# Designing a minibinder against exodeoxyribonuclease 7 small subunit

Our target is the bacterial exodeoxyribonuclease 7 small subunit.

Target sequence: MAEEQTAQEGPLSFEQARDELEAIVRRLEDGNVTLQESVDLWERGEKLAAHCDLLLGQVESRIEAAKAQVEEPT

Starting binder: SEAETFRNIASSLRELRPLLRRFISILMRPLRRSGGSSYGSRLRRAIRHLESLARRAERLIEEAEEVAEELERRERRRRQ

The predicted pose of the binder on its target:
């Protein structure tokens, strides 16, 4: 099964999340959005927050693994 | 390098954190108008979730930088 690796979690996770969050924030800060657009942006924001939960969990796991390696000098 | 990976993680989290705060600030505006409605409840939950993410990101920034510093320290010793 060939998966689309360009849309996966790696660099996509932080850079894409950052870019999309900034776009959402800029749109909402401008105040020129309709009510429907505000709802769409909220839903995208909720999905982005859930994605951030996954990212932070992965980061925590990597940090824990690295701490174990650092504690074991040999 | 592995140390650079953790420095990049910390840097990315530092960029994400202020955007989370701005998003929270934006959501607070309609919350003041809709605080007692079902929309207000959803907004309040979203805000608490984003605040939790921001706090966790800050802790992980510190931990990632500590790991990166230790890895750099070990690399320096092996080269000397």
């Amino acid at each position: 099964m060939a998966e689309e690796q360009t849309a996966q979690e790696g660099p996509l996770s932080f850079e894409q999340a950052r870019d999309e969050l900034e776009a959402i924030v800029r749109r909402l800060e401008d105040g020129n959005v309709t009510l429907q657009e505000s709802v769409d942006l909220w839903e995208r924001g909720e999905k982005l927050a859930a994605h951030c939960d996954l990212l932070l969990g992965q980061v925590e796991s990597r940090i824990e693994a690295a701490k174990a390696q650092v504690e074991e000098p040999t | 390098s592995e140390a650079e990976t953790f420095r990049n993680i910390a840097s990315s989290l530092r960029e994400l954190r202020p955007l989370l705060r701005r998003f929270i600030s934006i959501l607070m505006r309609p919350l003041r108008r809709s605080g007692g409605s079902s929309y207000g409840s959803r907004l309040r939950r979203a805000i608490r979730h984003l605040e939790s993410l921001a706090r966790r990101a800050e802790r992980l920034i510190e931990e990632a930088e500590e790991v990166a510093e230790e890895l750099e320290r070990r690399e320096r010793r092996r080269r000397q």

Nobody has measured binding here; every structure and effect we discuss is a computed prediction.

## 1. I26P

We begin in the binder's first helix, where I26 touches the target's V25, L28 and E29. I26P leaves predicted binding essentially unchanged. Proline keeps only the L28 contact, so the others seem dispensable. The starting binder remains our working design.

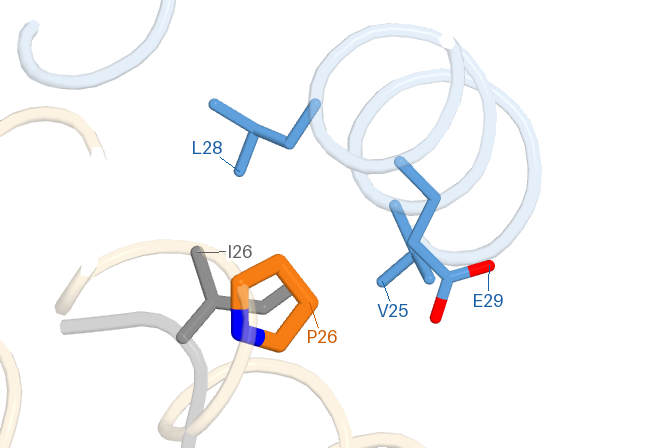
I26P beside target V25, L28 and E29, with the old side chain gray, the new one orange and target residues blue. Throughout, dashed lines are the polar contacts of just the one model drawn; the text counts only contacts that most of the models share.

## 2. P30N

In the same helix, P30 rests against target W42. Provided P30N is present, the binder's hold is predicted to tighten. Asparagine only grazes the target's S38 and W42, but binder Y39 and H49 gain hydrogen bonds to target W42 and E46. Removing this proline may let the helices settle differently. We keep it.

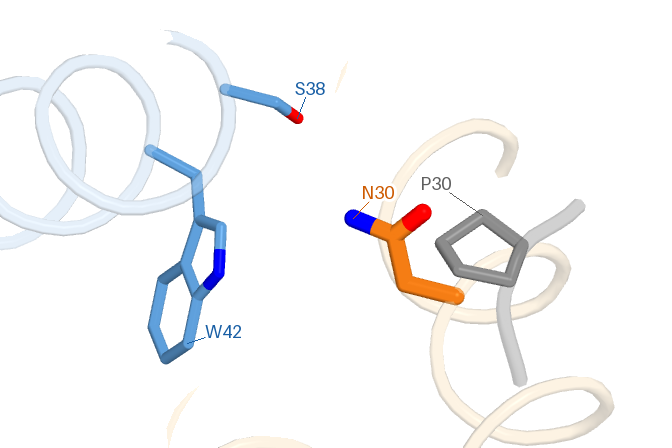
P30N with target S38 and W42.

## 3. F6Q

Early in the first helix, F6 lies against target R62, I63 and A66. According to the prediction, F6Q makes the binder better at holding the target. Glutamine still touches I63 and A66, while R62 forms a salt bridge with binder E2, which may explain the gain. F6Q joins the working design.

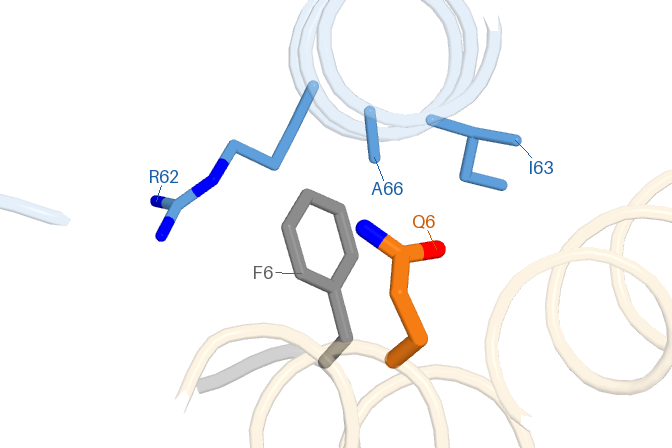
F6Q with target R62, I63 and A66.

## 4. S12D

Binder S12 hydrogen-bonds to target E15 and R18. Per the model, S12D probably impairs recognition of the target. Aspartate touches target F14 instead, and losing those hydrogen bonds may be costly in this setting. Serine stays.

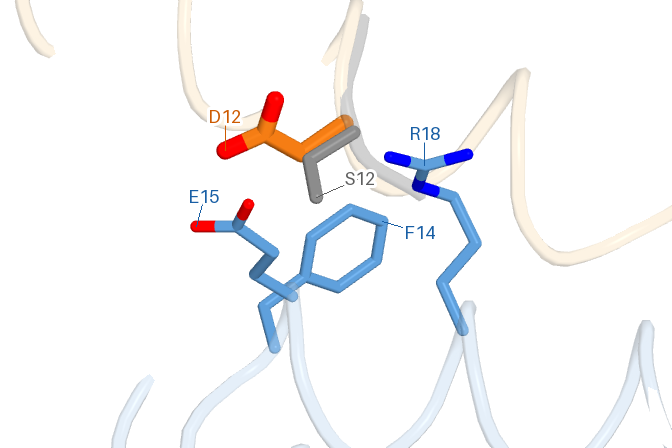
S12D with target F14, E15 and R18.

## 5. I26V+G35P+R42M

Binder I26 meets target V25, L28 and E29, loop residue G35 has no stable partner, and second-helix R42 pairs with target E43. I26V+G35P+R42M weakens predicted binding. Valine loses V25, methionine loses the salt bridge, and proline stays off the target. We cannot separate their effects, and we keep none.

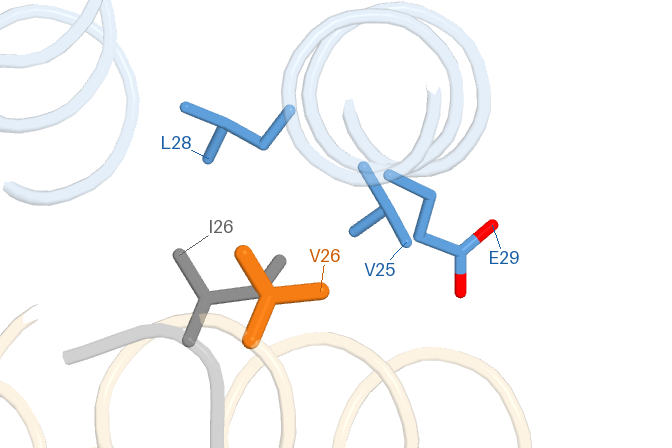
I26V with target V25, L28 and E29.

## 6. Q6F+I26V+H49A

Binder Q6 touches target I63 and A66, and I26 sits as before. In the second helix, H49 hydrogen-bonds to target E46 and D53. With Q6F+I26V+H49A, the hold is expected to loosen. Phenylalanine regains R62 while binder E2 loses it, valine reaches only L28, and alanine loses touch with the target. The missing polar contacts may contribute. We drop all three.

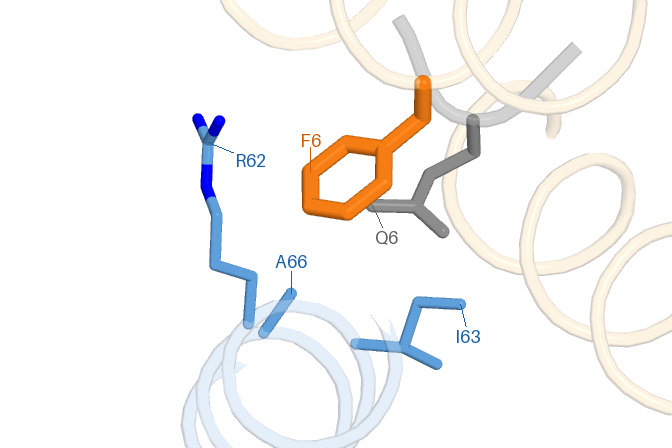
Q6F with target R62, I63 and A66.

## 7. S12R+R22Y+F23I

Along the first helix, S12 bonds to target E15 and R18, R22 pairs with E22 and E29, and F23 nestles among L21, V25, W42 and G45. The prediction is that S12R+R22Y+F23I makes the binder far worse at holding the target. Arginine pairs with target E15, but tyrosine trades salt bridges for a hydrogen bond to E29, and isoleucine reaches only L21 and V25. Lost charge pairing and thinner packing are both plausible causes. The working design stands.

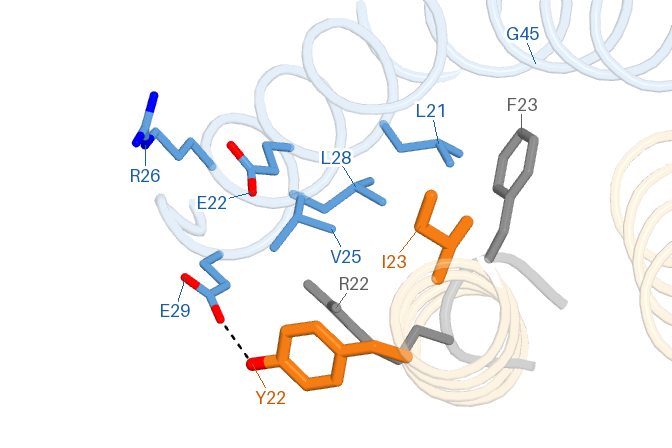
F23I and R22Y with target L21, E22, V25, R26, L28, E29 and G45.

## 8. S34L

At the end of the first helix, S34 has no lasting target contact. Per the model, S34L probably impairs recognition. Leucine does reach target W42, but the binder's S12 hydrogen bond to R18 and R22 salt bridge to E22 disappear. Perhaps the bulk shifts the helix. We set it aside.

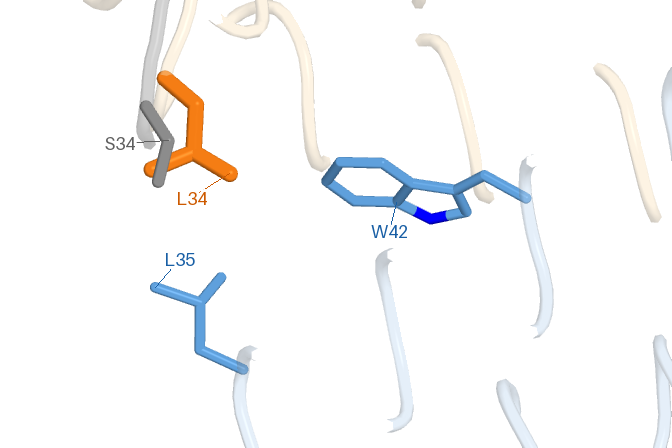
S34L with target L35 and W42.

## 9. Q6F+S12D+A46L

Binder Q6 touches target I63 and A66, S12 bonds to E15 and R18, and second-helix A46 only brushes W42 and E46. Q6F+S12D+A46L strengthens predicted binding. Phenylalanine adds R62, aspartate meets F14, and leucine settles against G45 and E46. Binder L16 and L20 also gain contact with target L21.

Leucine may fill the space over the target's glycine, but it is never tested alone. Since F6 and D12 each fared worse earlier, context evidently matters. All three enter the working design.

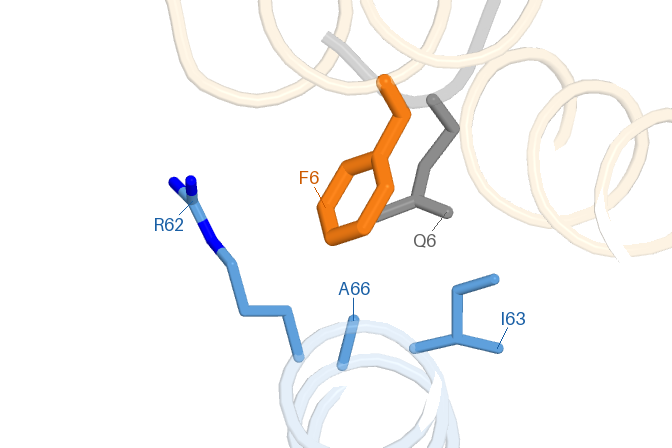
Q6F with target R62, I63 and A66.

## 10. F6W+L43R+L53E

Binder F6 covers target R62, I63 and A66. In the second helix, L43 touches W42, and L53 meets A49, C52 and D53. With F6W+L43R+L53E, the predicted hold loosens sharply. Tryptophan and arginine keep the old partners, while glutamate loses C52 and lies close to the target's negative D53. Repulsion is a plausible cause, though it is not isolated. We keep none.

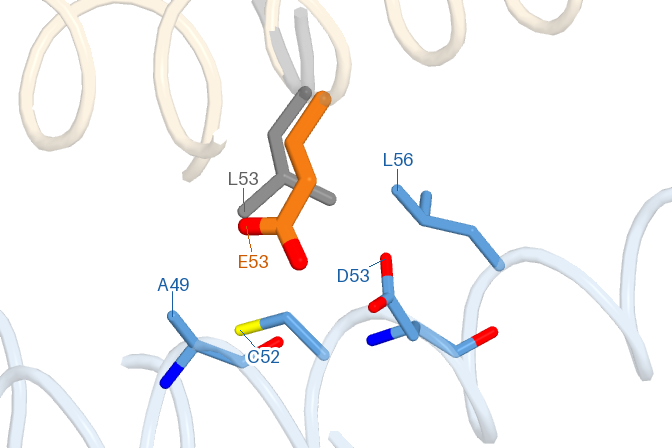
L53E with target A49, C52, D53 and L56.

## 11. R42I

Binder R42 now forms a salt bridge with target E46. According to the prediction, R42I makes the binder no better or worse at holding the target. Isoleucine finds no regular partner, so that bridge appears expendable. We stay with arginine.

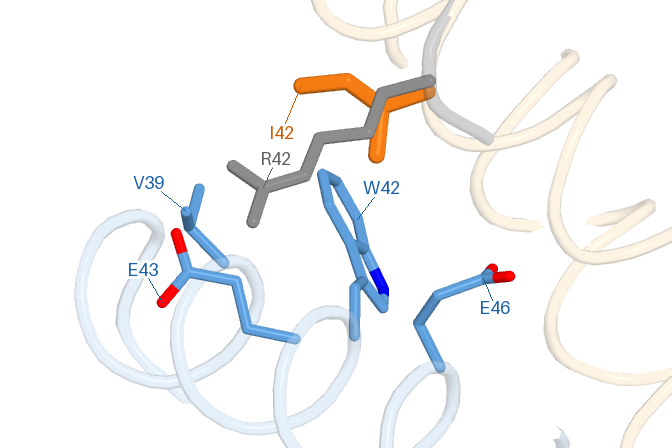
R42I with target V39, W42, E43 and E46.

## 12. R56F

Further along the second helix, R56 pairs with target D53 and E60 and touches L56. Per the model, R56F probably leaves recognition intact. The ring lies against L56 and E60, perhaps making up for the lost salt bridges. The working design is unchanged.

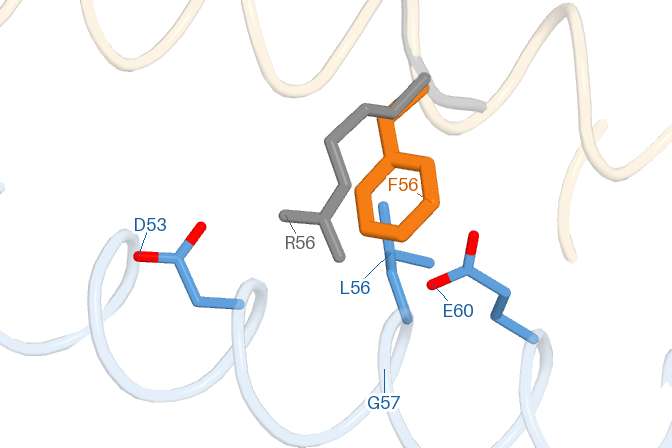
R56F with target D53, L56, G57 and E60.

## 13. I9Y+L19V+E63F

In the first helix, I9 touches target V59, and L19 touches L21 and E22. In the second, E63 meets I63 and pairs with K67. I9Y+L19V+E63F leaves computed binding about the same. Tyrosine adds a hydrogen bond to R62, valine keeps leucine's partners, and phenylalanine loses the salt bridge. Gains and losses may cancel, and we carry none forward.

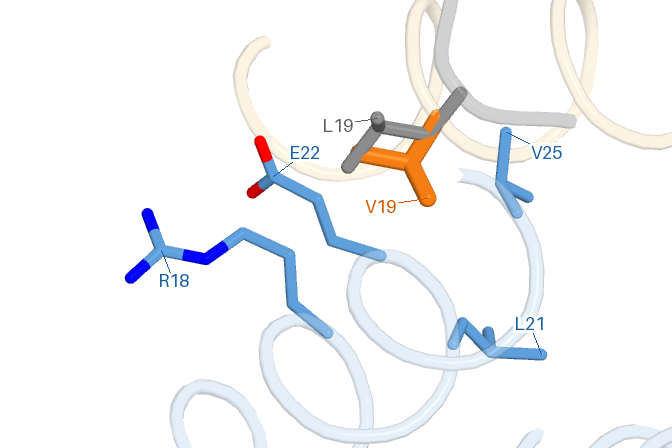
L19V with target R18, L21, E22 and V25.

## 14. L71E

Late in the second helix, L71 leans on target V70. With L71E present, the modelled grip holds. Glutamate hardly reaches V70, and binder R74 loses its hydrogen bonds to the target's backbone, suggesting that this edge contributes little. Leucine stays.

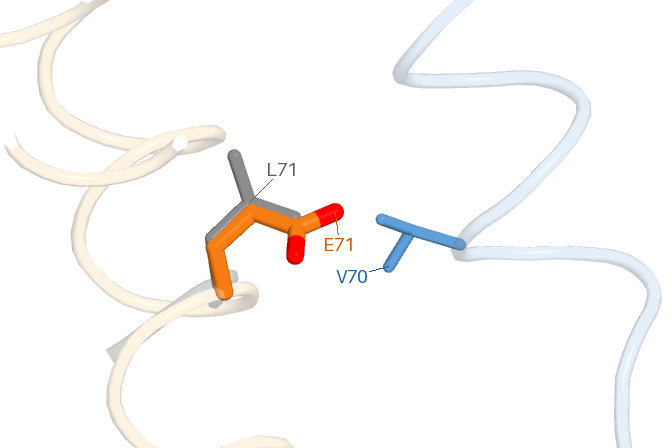
L71E with target V70.

## 15. L19F+L20Y+L46Y

Binder L19 and L20 both meet target L21, with L19 also touching E22, while L46 covers G45 and E46. In the prediction, L19F+L20Y+L46Y makes the binder much worse at holding the target. F19 adds R18, and Y46 adds W42 and hydrogen bonds to the target's backbone, but Y20 scarcely reaches L21. Together, the larger rings may crowd the interface. We keep the leucines.

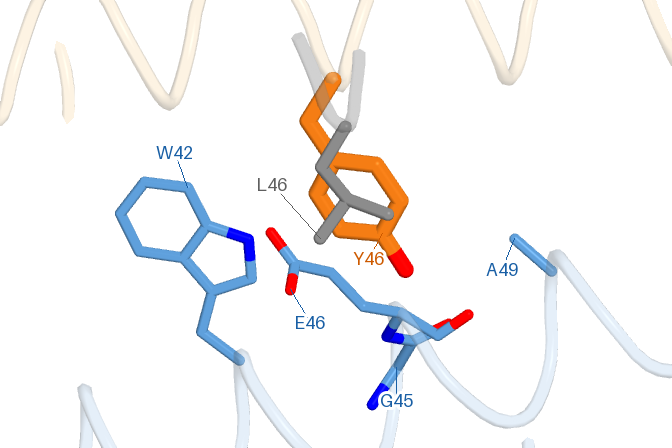
L46Y with target W42, G45, E46 and A49.

## 16. E15R+F23L+R42Q

Binder E15 pairs with target R18, F23 sits among L21, I24, V25, L28 and G45, and R42 pairs with E46. Per the model, E15R+F23L+R42Q probably impairs recognition severely. R15 faces a like charge in R18, leucine retains only L21 and V25, and glutamine turns to W42. Since R42I was tolerated, repulsion and lost packing are the likelier causes. None is kept.

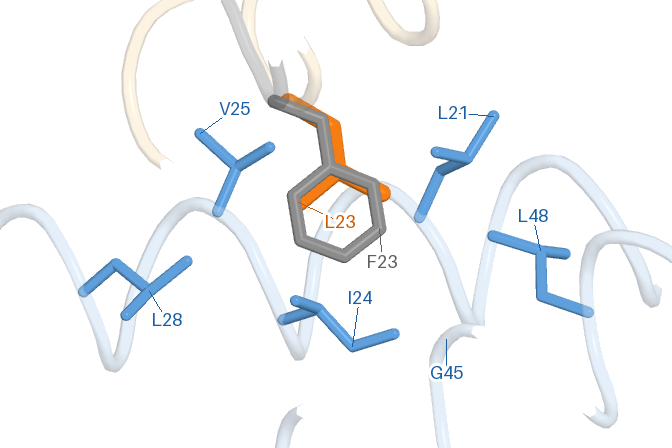
F23L with target L21, I24, V25, L28, G45 and L48.

## 17. S34G

Binder S34 now just skims target W42. S34G leaves predicted binding much as it was. Glycine makes no lasting contact, so serine probably adds little here. We leave the working design alone.

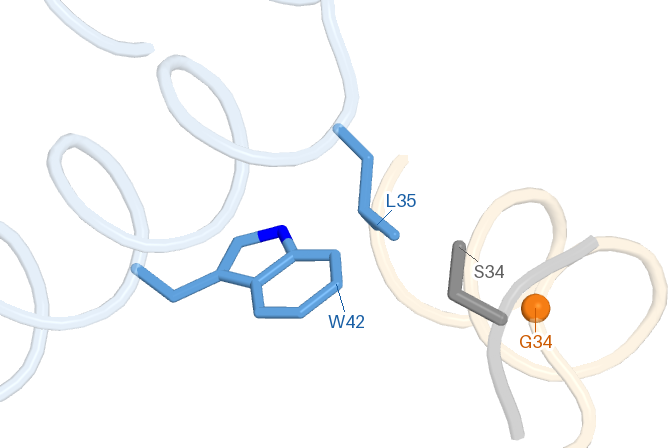
S34G with target L35 and W42.

## What the predictions favor

The best binder is design 9, which carries S12D+P30N+A46L relative to the start and is predicted to bind far better.

Final binder: SEAETFRNIASDLRELRPLLRRFISILMRNLRRSGGSSYGSRLRRLIRHLESLARRAERLIEEAEEVAEELERRERRRRQ

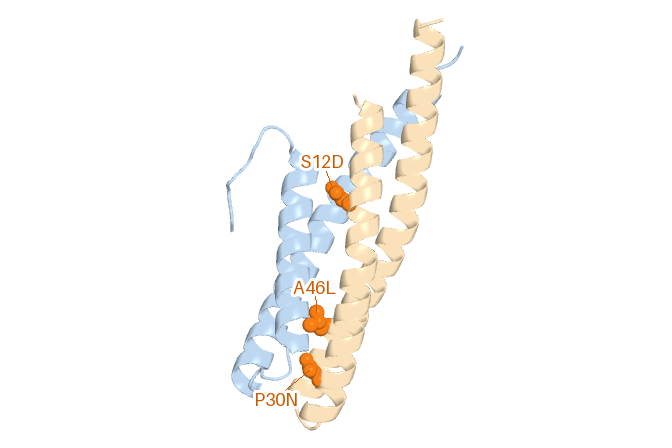
The final complex, with the target pale blue, the binder pale orange and side chains that differ from the start as orange spheres.

So what does this target want? The predictions favor two helices with a nonpolar center. Binder F23 spans the target patch around L21, V25 and G45, with leucines at 16, 19 and 20 around target L21, at 46 over G45, and at 53 beside A49 and C52. Much of this evidence comes from combined mutations, so individual roles remain inferred.

Around that center, the favored binder has polar partners: E15 for target R18, R22 for E29, H49 for D53, and asparagine rather than proline at 30, beside W42. Binder positions 6 and 12 depend on context, while 42, 56 and 71 each tolerate a very different side chain.

The predictions argue against shrinking binder F23, enlarging positions 19, 20 and 46 together, adding bulk at 34, or placing like charges opposite the target's R18 and D53.